Interviewer: The target is TusB, a sulfurtransferase complex subunit from Methylococcales: MGVLHLVSRSPGESLALAQCLERAGASDAVLLLEGGVYAAIKDSVLAPKLAGSMQCVTIHALAPDLRARGIAAEEVIAGVVLIEYEGFVELSILHNPIISWS

The starting antibody Fv is: VH: QVQLQESGPGLVKPSETLSLTCAVSGYSISSSPGWGWIRQPPGKGLEWIGSIYYNEITFYNPSLKSRVTISVDTSKNQFSLKLSSVTAADTAVYYCAGLKKELRLFDNWGQGTLVTVSS VL: QSVLTQPPSVSAAPGQKVTISCSGSSSNLEYRQVSWYQQLPGTAPKKLIYDNSKRPSGIPDRFSGSKSGTSATLGITGLQTGDEADYYCGTFLNLGDKVFGGGTKLEIK

Computed backbone of the complex, before any changes:
């Protein structure tokens, strides 16, 4: 199983997601959570890079964090998988190790 | 060419344990992220029973959780279902299926096996 | 109880188009990926659509899926008699909450 990458900061706050996407390999998963969910919006500065990365890695966003920020599911980049907290647990089961980027 | 085949008794008496095995061929069971069981009462819809992941962690439908055990036997390339204390309401076609993370739901289903609960 | 609601049946003539709805809630559908399964008589279900709108290899493009808000839709165009089947929506939910809709019987008349 591949690595689970956690990204909690928006592209406006940090280079975390950009650095994560440069390092993530085939079979890895990325979970955007907290402020990181802003990277998943269609207008995001990293939207093209996320779209390109989906060829190799699965990109996820935590639905509770989207809801807390008033982001509708329809505003999210196509191909980003929206998950609840229980989906986060499932990703943690399917991947090893888990790496946080900040 | 992954193939899944359910096996086990087709008739089970009330209050006893329903026990089924899913044999996996063409693929190592330990190479899949997980496996699951789904059932369908005659003429009715699909009901998820539970899933087991490669690290043997299990998750069960809350309505069945107290009666369900799912396990894996890597040496036989099989996984199994036990459902205890059965009643006529447990009469159904039972399917095993593989979980693929890329598709995020059950992929590759067995043919199904009918289990009837009757005296 | 998490429930995905589908009409019990739909019907249409060969060559026509139908849609099959799948209605849920913010907790079981709105922020979830929807899959669709076809179950031909006497057979196991087959995945028809995943991730709301994607087709597995071998599924013709006359099958389509969409999702908006708390509703998902399977569209079938160019209906053939071989499409007569039961159709189920399902969501990728949390680990203890994998849910199928009640199923829709498609009749070709």
């Amino acid at each position: 199983m591949g690595v689970l990458h956690l990204v909690s900061r928006s592209p406006g706050e940090s280079l975390a997601l950009a650095q994560c996407l440069e390092r993530a390999g085939a079979s890895d998963a990325v979970l955007l959570l907290e402020g990181g969910v802003y990277a998943a919006i269609k207008d995001s500065v990293l939207a093209p890079k996320l779209a390109g990365s989906m060829q190799c890695v699965t990109i996820h966003a935590l639905a509770p964090d989207l809801r807390a920020r008033g982001i509708a599911a329809e505003e999210v980049i196509a191909g980003v998988v929206l998950i609840e907290y229980e989906g986060f647990v499932e990703l943690s089961i399917l991947h090893n190790p888990i790496i946080s980027w900040s | 060419q992954v193939q899944l085949q359910e096996s086990g008794p087709g008739l089970v008496k009330p209050s006893e344990t329903l026990s089924l095995t899913c044999a996996v061929s063409g693929y190592s069971i330990s190479s899949s992220p997980g496996w699951g069981w789904i059932r369908q009462p005659p003429g009715k819809g699909l009901e998820w029973i539970g899933s087991i992941y490669y690290n043997e962690i299990t998750f069960y439908n809350p309505s069945l959780k107290s009666r369900v055990t799912i396990s894996v036997d890597t040496s036989k390339n099989q996984f199994s279902l036990k459902l205890s204390s059965v009643t006529a309401a447990d009469t159904a076609v039972y399917y095993c299926a593989g979980l693929k993370k890329e598709l995020r739901l059950f992929d590759n289903w067995g043919q199904g096996t009918l289990v009837t609960v009757s005296s | 109880q998490s429930v995905l609601t589908q009409p019990p049946s739909v019907s249409a003539a060969p060559g026509q188009k139908v849609t099959i709805s799948c209605s849920g809630s913010s907790s079981n559908l709105e922020y979830r990926q929807v899959s669709w399964y076809q179950q031909l008589p006497g057979t196991a279900p087959k995945k028809l659509i995943y991730d709301n709108s994607k087709r597995p290899s071998g599924i013709p493009d006359r099958f389509s899926g969409s999702k908006s808000g708390t509703s998902a839709t399977l569209g079938i165009t160019g209906l053939q008699t071989g499409d007569e089947a039961d159709y189920y929506c399902g969501t990728f939910l949390n680990l203890g909450d994998k849910v199928f809709g009640g199923g829709t019987k498609l009749e070709i008349k």

How does it sit?

Designer: All structures and outcomes here are computed, with nothing measured. Numbering is sequential along the heavy chain (HC) and light chain (LC). LC Y31 nestles among target A63, L66, R67, A73 and L82. CDR-H2 and CDR-L3 meet the helix bearing target E86, E90 and I93, while HC R104 and LC Q33 touch strand residue V81.

Interviewer: The first step is HC L99R + LC Y31V. L99 has no steady contact; Y31 also hydrogen-bonds to target I71's backbone.

Designer: The pair is predicted to be deleterious. No reliable pose emerges. Valine probably cannot fill tyrosine's space, though the arginine may also contribute.

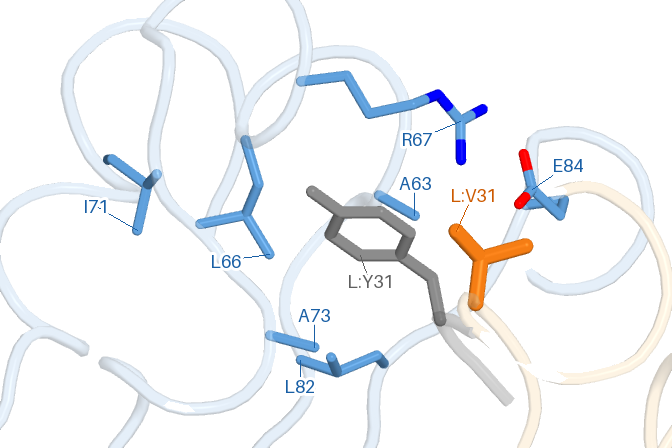
LC Y31V overlaid on the earlier pose near target L66, R67 and I71, with the old side chain gray, the new orange and target residues blue. Throughout, dashed lines are the polar contacts of just the one model drawn; the text follows the consensus of the predictions, so the two can differ.

Interviewer: What about LC N94D+L95Y? N94 touches target E86, and L95 touches V89 and E90.

Designer: It is predicted to be about neutral, so the starting design stays. D94 hydrogen-bonds to target H60 and E90, and Y95 reaches M1 and L94, apparently trading comparable contacts.

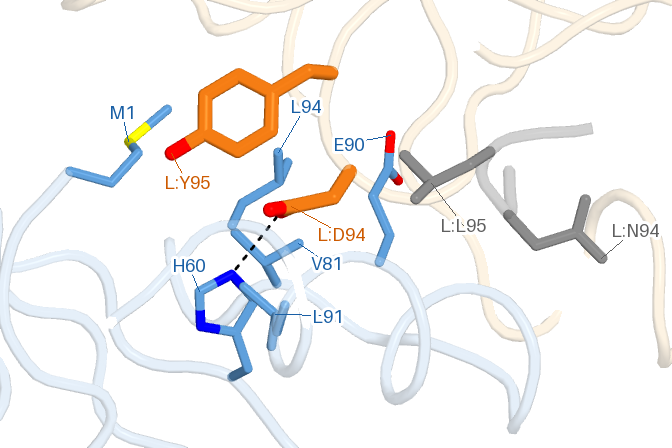
LC N94D+L95Y near target M1, H60, E90 and L94, with the old binder overlaid on the new pose.

Interviewer: And HC F59D + LC E30D? F59 rests against target I93; E30 grazes A73.

Designer: That comes out far behind in the prediction, with no dependable pose. Replacing a ring with a charge beside a nonpolar residue is a plausible cause.

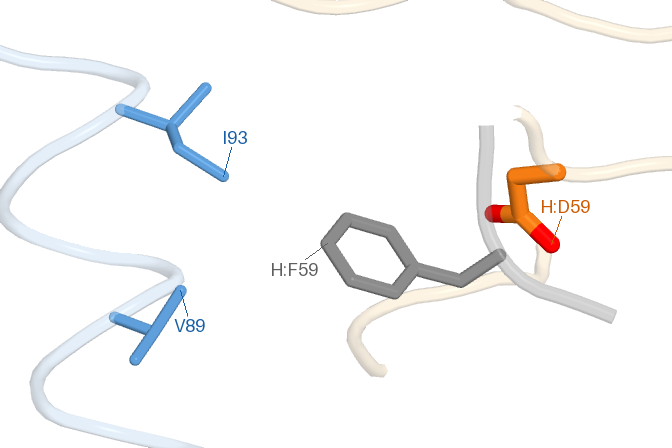
HC F59D beside target V89 and I93.

Interviewer: Next is HC I57V+R104Y, where I57 touches target I93 and R104 touches V81.

Designer: This is computed to be strongly favorable and becomes the current lead. V57 contacts both I93 and L94 on the target. Y104 keeps V81 and adds packing and a hydrogen bond with H60. A ring with a polar tip may suit that mixed surface, but either substitution could account for the gain.

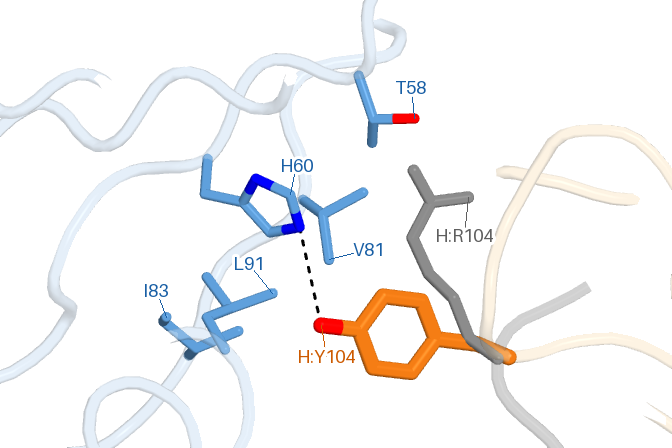
HC R104Y beside target H60 and V81.

Interviewer: HC Y54T+Y104H alters that tyrosine, along with Y54, which touches target M1 and bonds to L94's backbone.

Designer: The prediction puts it far behind. T54 only brushes M1, and H104 holds no steady contact. Both shorter side chains seem to fall short of their partners.

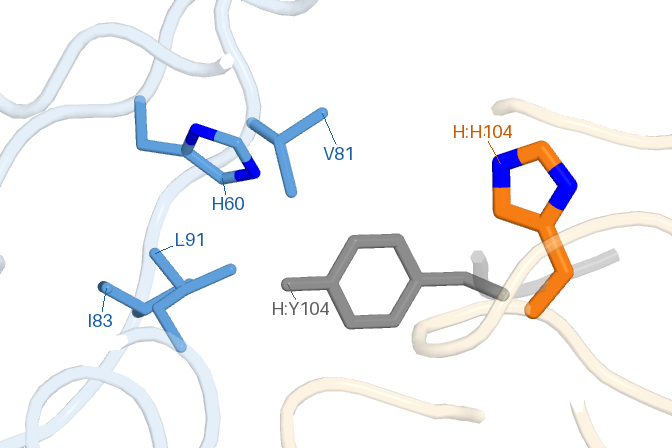
HC Y104H near target H60 and V81.

Interviewer: How about HC F59Y + LC N94L? F59 now lies against target E90, and N94 hydrogen-bonds to E86.

Designer: They are predicted to be strongly deleterious, and the pose becomes uncertain. Leucine cannot make that side-chain bond, and tyrosine's hydroxyl might crowd the helix.

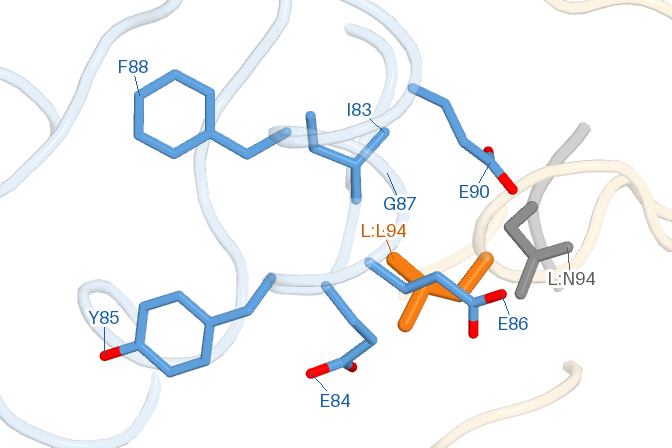
LC N94L overlaid on the earlier pose near target E86 and E90.

Interviewer: Then HC F59M+K101S? F59 contacts target E90, while K101 skims Q55 and T58.

Designer: That step is computed to be unfavorable. M59 scarcely reaches E90, S101 has no steady partner, and LC L95 loses target L94. The flat ring or lysine's length may be missed.

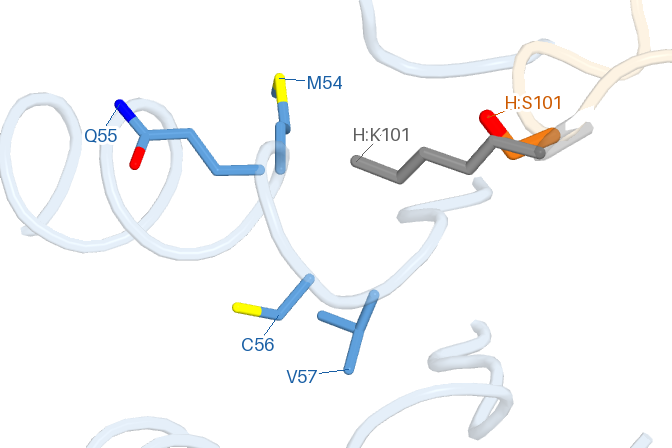
HC K101S near target Q55 and C56.

Interviewer: Consider HC Y54N + LC F92I. Y54 meets target M1 and L94, and F92 touches V81.

Designer: It comes out ahead in the prediction and is the new current lead. I92 has no steady contact, but N54 hydrogen-bonds to target M1's backbone. HC N55 bonds to target L94's backbone, and HC Y53 and F59 gain packing. Asparagine may let the loop settle in a way threonine does not, though F92I could contribute.

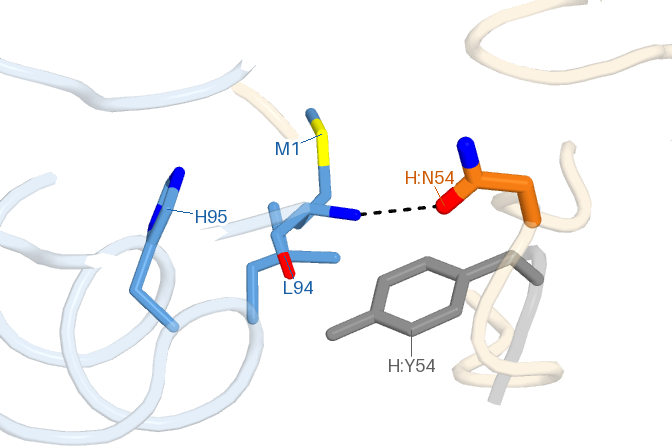
HC Y54N beside target M1, L94 and H95.

Interviewer: What of HC K101T + LC Q33H? Here K101 bonds to the backbone of target Q55 and C56, and Q33 to that of V80.

Designer: The pair is computed to be highly unfavorable, leaving no trustworthy pose. Those bonds probably need long, flexible side chains.

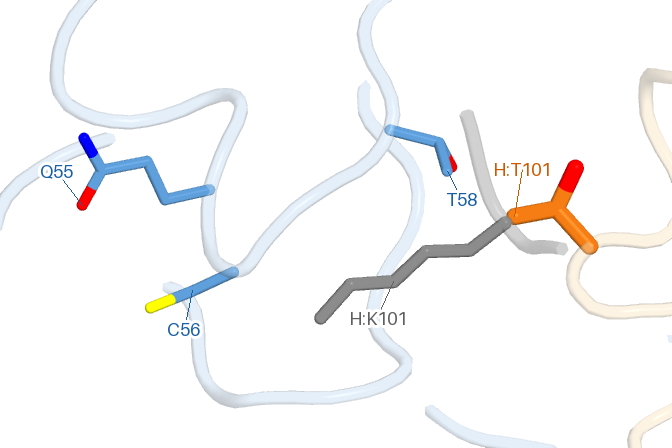
HC K101T near target Q55, C56 and T58.

Interviewer: Now HC L103F + LC G96S. L103 touches target V81, and G96's backbone bonds to E90.

Designer: Together they are predicted to be beneficial, and the current lead takes both. F103 spreads across target V81, I83, G87 and L91, while S96 only grazes E90. HC E102 gains target L94 and H95, though HC Y104 lets go of H60. The larger ring plausibly fills a nonpolar patch between strand and helix, but its effect is not isolated.

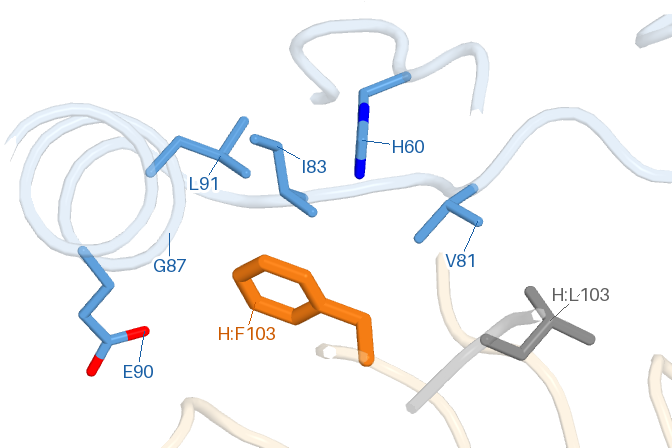
HC L103F near target V81, I83, G87 and L91, with the old binder overlaid on the new pose.

Interviewer: And HC Y104L + LC Y31F? Y104 now just brushes target G79 and V81; Y31 retains its pocket and its bond to I71.

Designer: This falls far behind in the prediction. F31 keeps the packing but loses the bond, L104 has no steady contact, and LC R32's packing against target E84 goes. The missing hydroxyl at LC 31 is one likely cost.

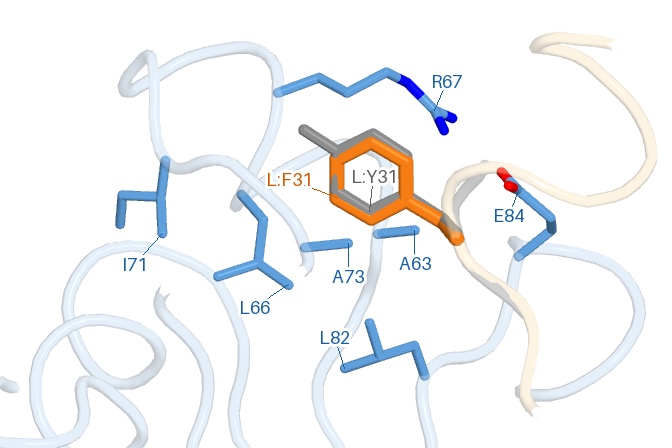
LC Y31F among target L66, R67, I71 and L82.

Interviewer: Take LC E30Y+L95H. E30 skims target A73; L95 lies against E90 and bonds to it through the backbone.

Designer: The computed result is strongly unfavorable. Y30 contacts A73 and H95 adds target L94, yet HC K101, E102 and F103 each lose a contact. The light-chain gains may come at CDR-H3's expense.

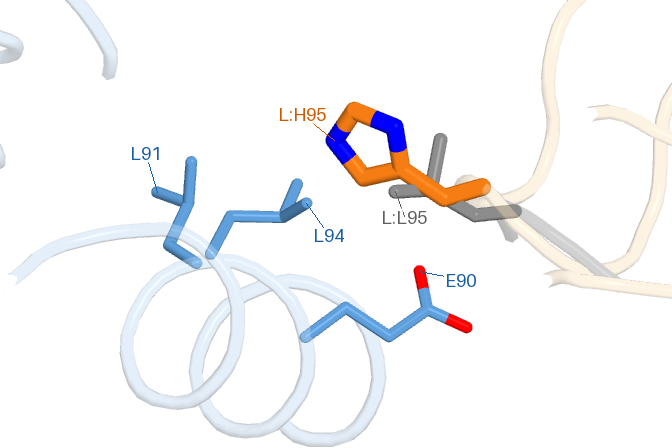
LC L95H beside target E90, L91 and L94.

Interviewer: What happens with LC D51E+S96A? D51 hydrogen-bonds to target G79's backbone, and S96 lightly touches E90.

Designer: It is predicted to be highly deleterious. A96 still grazes E90, but E51 loses the G79 bond, and LC N94 loses its bond to target E86. Charge is unchanged, so side-chain length may matter at LC 51.

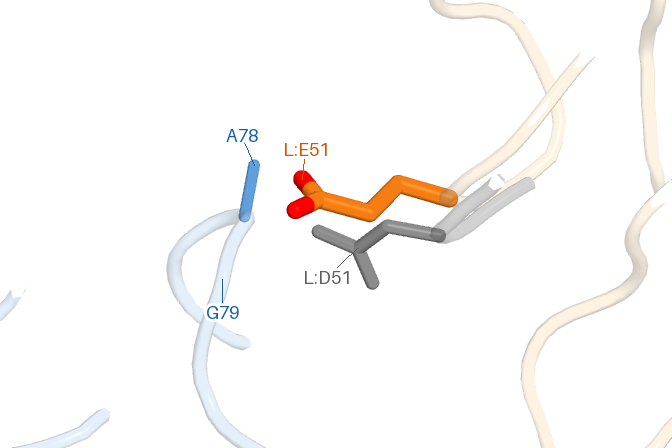
LC D51E near target A78 and G79.

Interviewer: LC D51Y+L95Y also changes the residues bonded to target G79 and E90. How does it fare?

Designer: Far behind, in the prediction. Y51 touches G79 and V81 without the bond. Y95 adds target L91 and L94, while HC K101 and E102 lose contacts. L95Y appeared in a neutral pair earlier, which casts suspicion on D51Y, although the surrounding design differs.

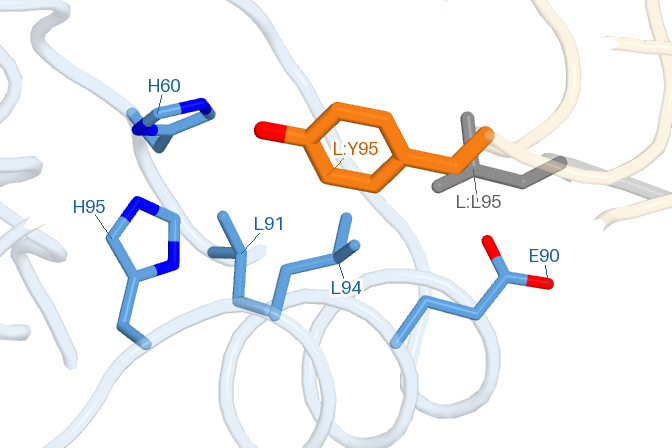
LC L95Y near target E90, L91 and L94.

Interviewer: How about HC F59E + LC R32Y? F59 contacts target E90, and R32 forms a salt bridge with E84.

Designer: That is computed to be very unfavorable, with no convincing pose. It probably suffers from placing an acid beside E90 while removing E84's positive partner.

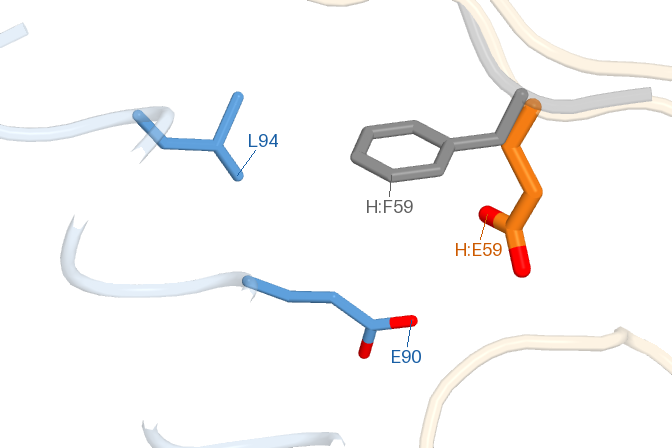
HC F59E overlaid on the earlier pose near target E90 and L94.

Interviewer: And HC N55T + LC Y31R? N55 now brushes target I93 and L94, and Y31 fills its pocket beside R67.

Designer: The prediction is strongly deleterious, and no pose is credible. Arginine likely suits a mostly nonpolar pocket poorly, especially next to another arginine, though N55T may share the cost.

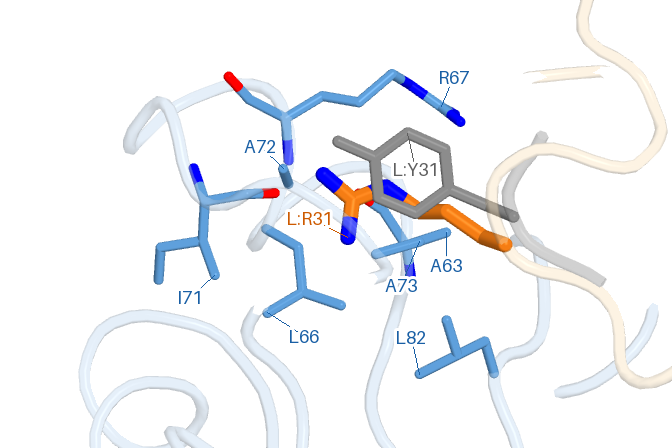
LC Y31R overlaid on the earlier pose near target L66, R67 and I71.

Interviewer: Which design is best overall?

Designer: The one carrying HC Y54N+I57V+L103F+R104Y and LC F92I+G96S. It comes out far ahead of the start in the prediction, with a confidently modelled interface: VH: QVQLQESGPGLVKPSETLSLTCAVSGYSISSSPGWGWIRQPPGKGLEWIGSIYNNEVTFYNPSLKSRVTISVDTSKNQFSLKLSSVTAADTAVYYCAGLKKEFYLFDNWGQGTLVTVSS VL: QSVLTQPPSVSAAPGQKVTISCSGSSSNLEYRQVSWYQQLPGTAPKKLIYDNSKRPSGIPDRFSGSKSGTSATLGITGLQTGDEADYYCGTILNLSDKVFGGGTKLEIK

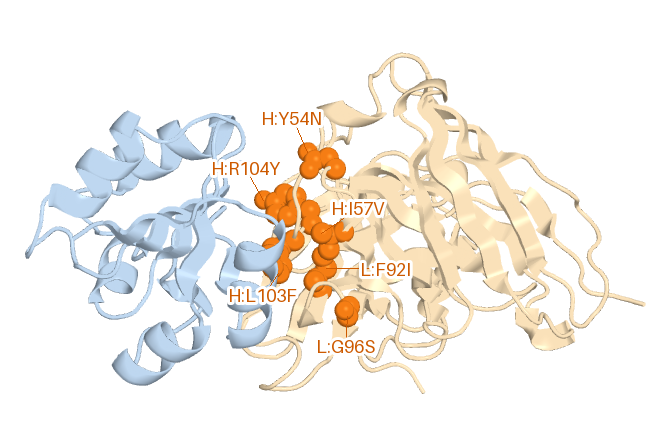
The final complex, with target pale blue, binder pale orange and side chains differing from the start as orange spheres.

Interviewer: What does this target want from a binder?

Designer: The predictions favor tyrosine at LC 31, filling the pocket around target L66 and L82 and bonding to I71. They favor phenylalanine at HC 103 over target V81, I83 and L91, with HC V57 and F59 along the helix bearing E90 and L94. Around these sit polar partners: LC R32 for target E84, LC N94 for E86, LC Q33 and D51 for the backbone of V80 and G79, and HC E102 for H95.

They disfavor acids at HC 59, shortening HC K101, and replacing LC Y31, LC D51 or HC Y104, though Y104's slight final contacts do not explain its apparent value. Extra bulk at LC 95 shows no predicted benefit. Because substitutions come in pairs, each single-position preference remains an inference.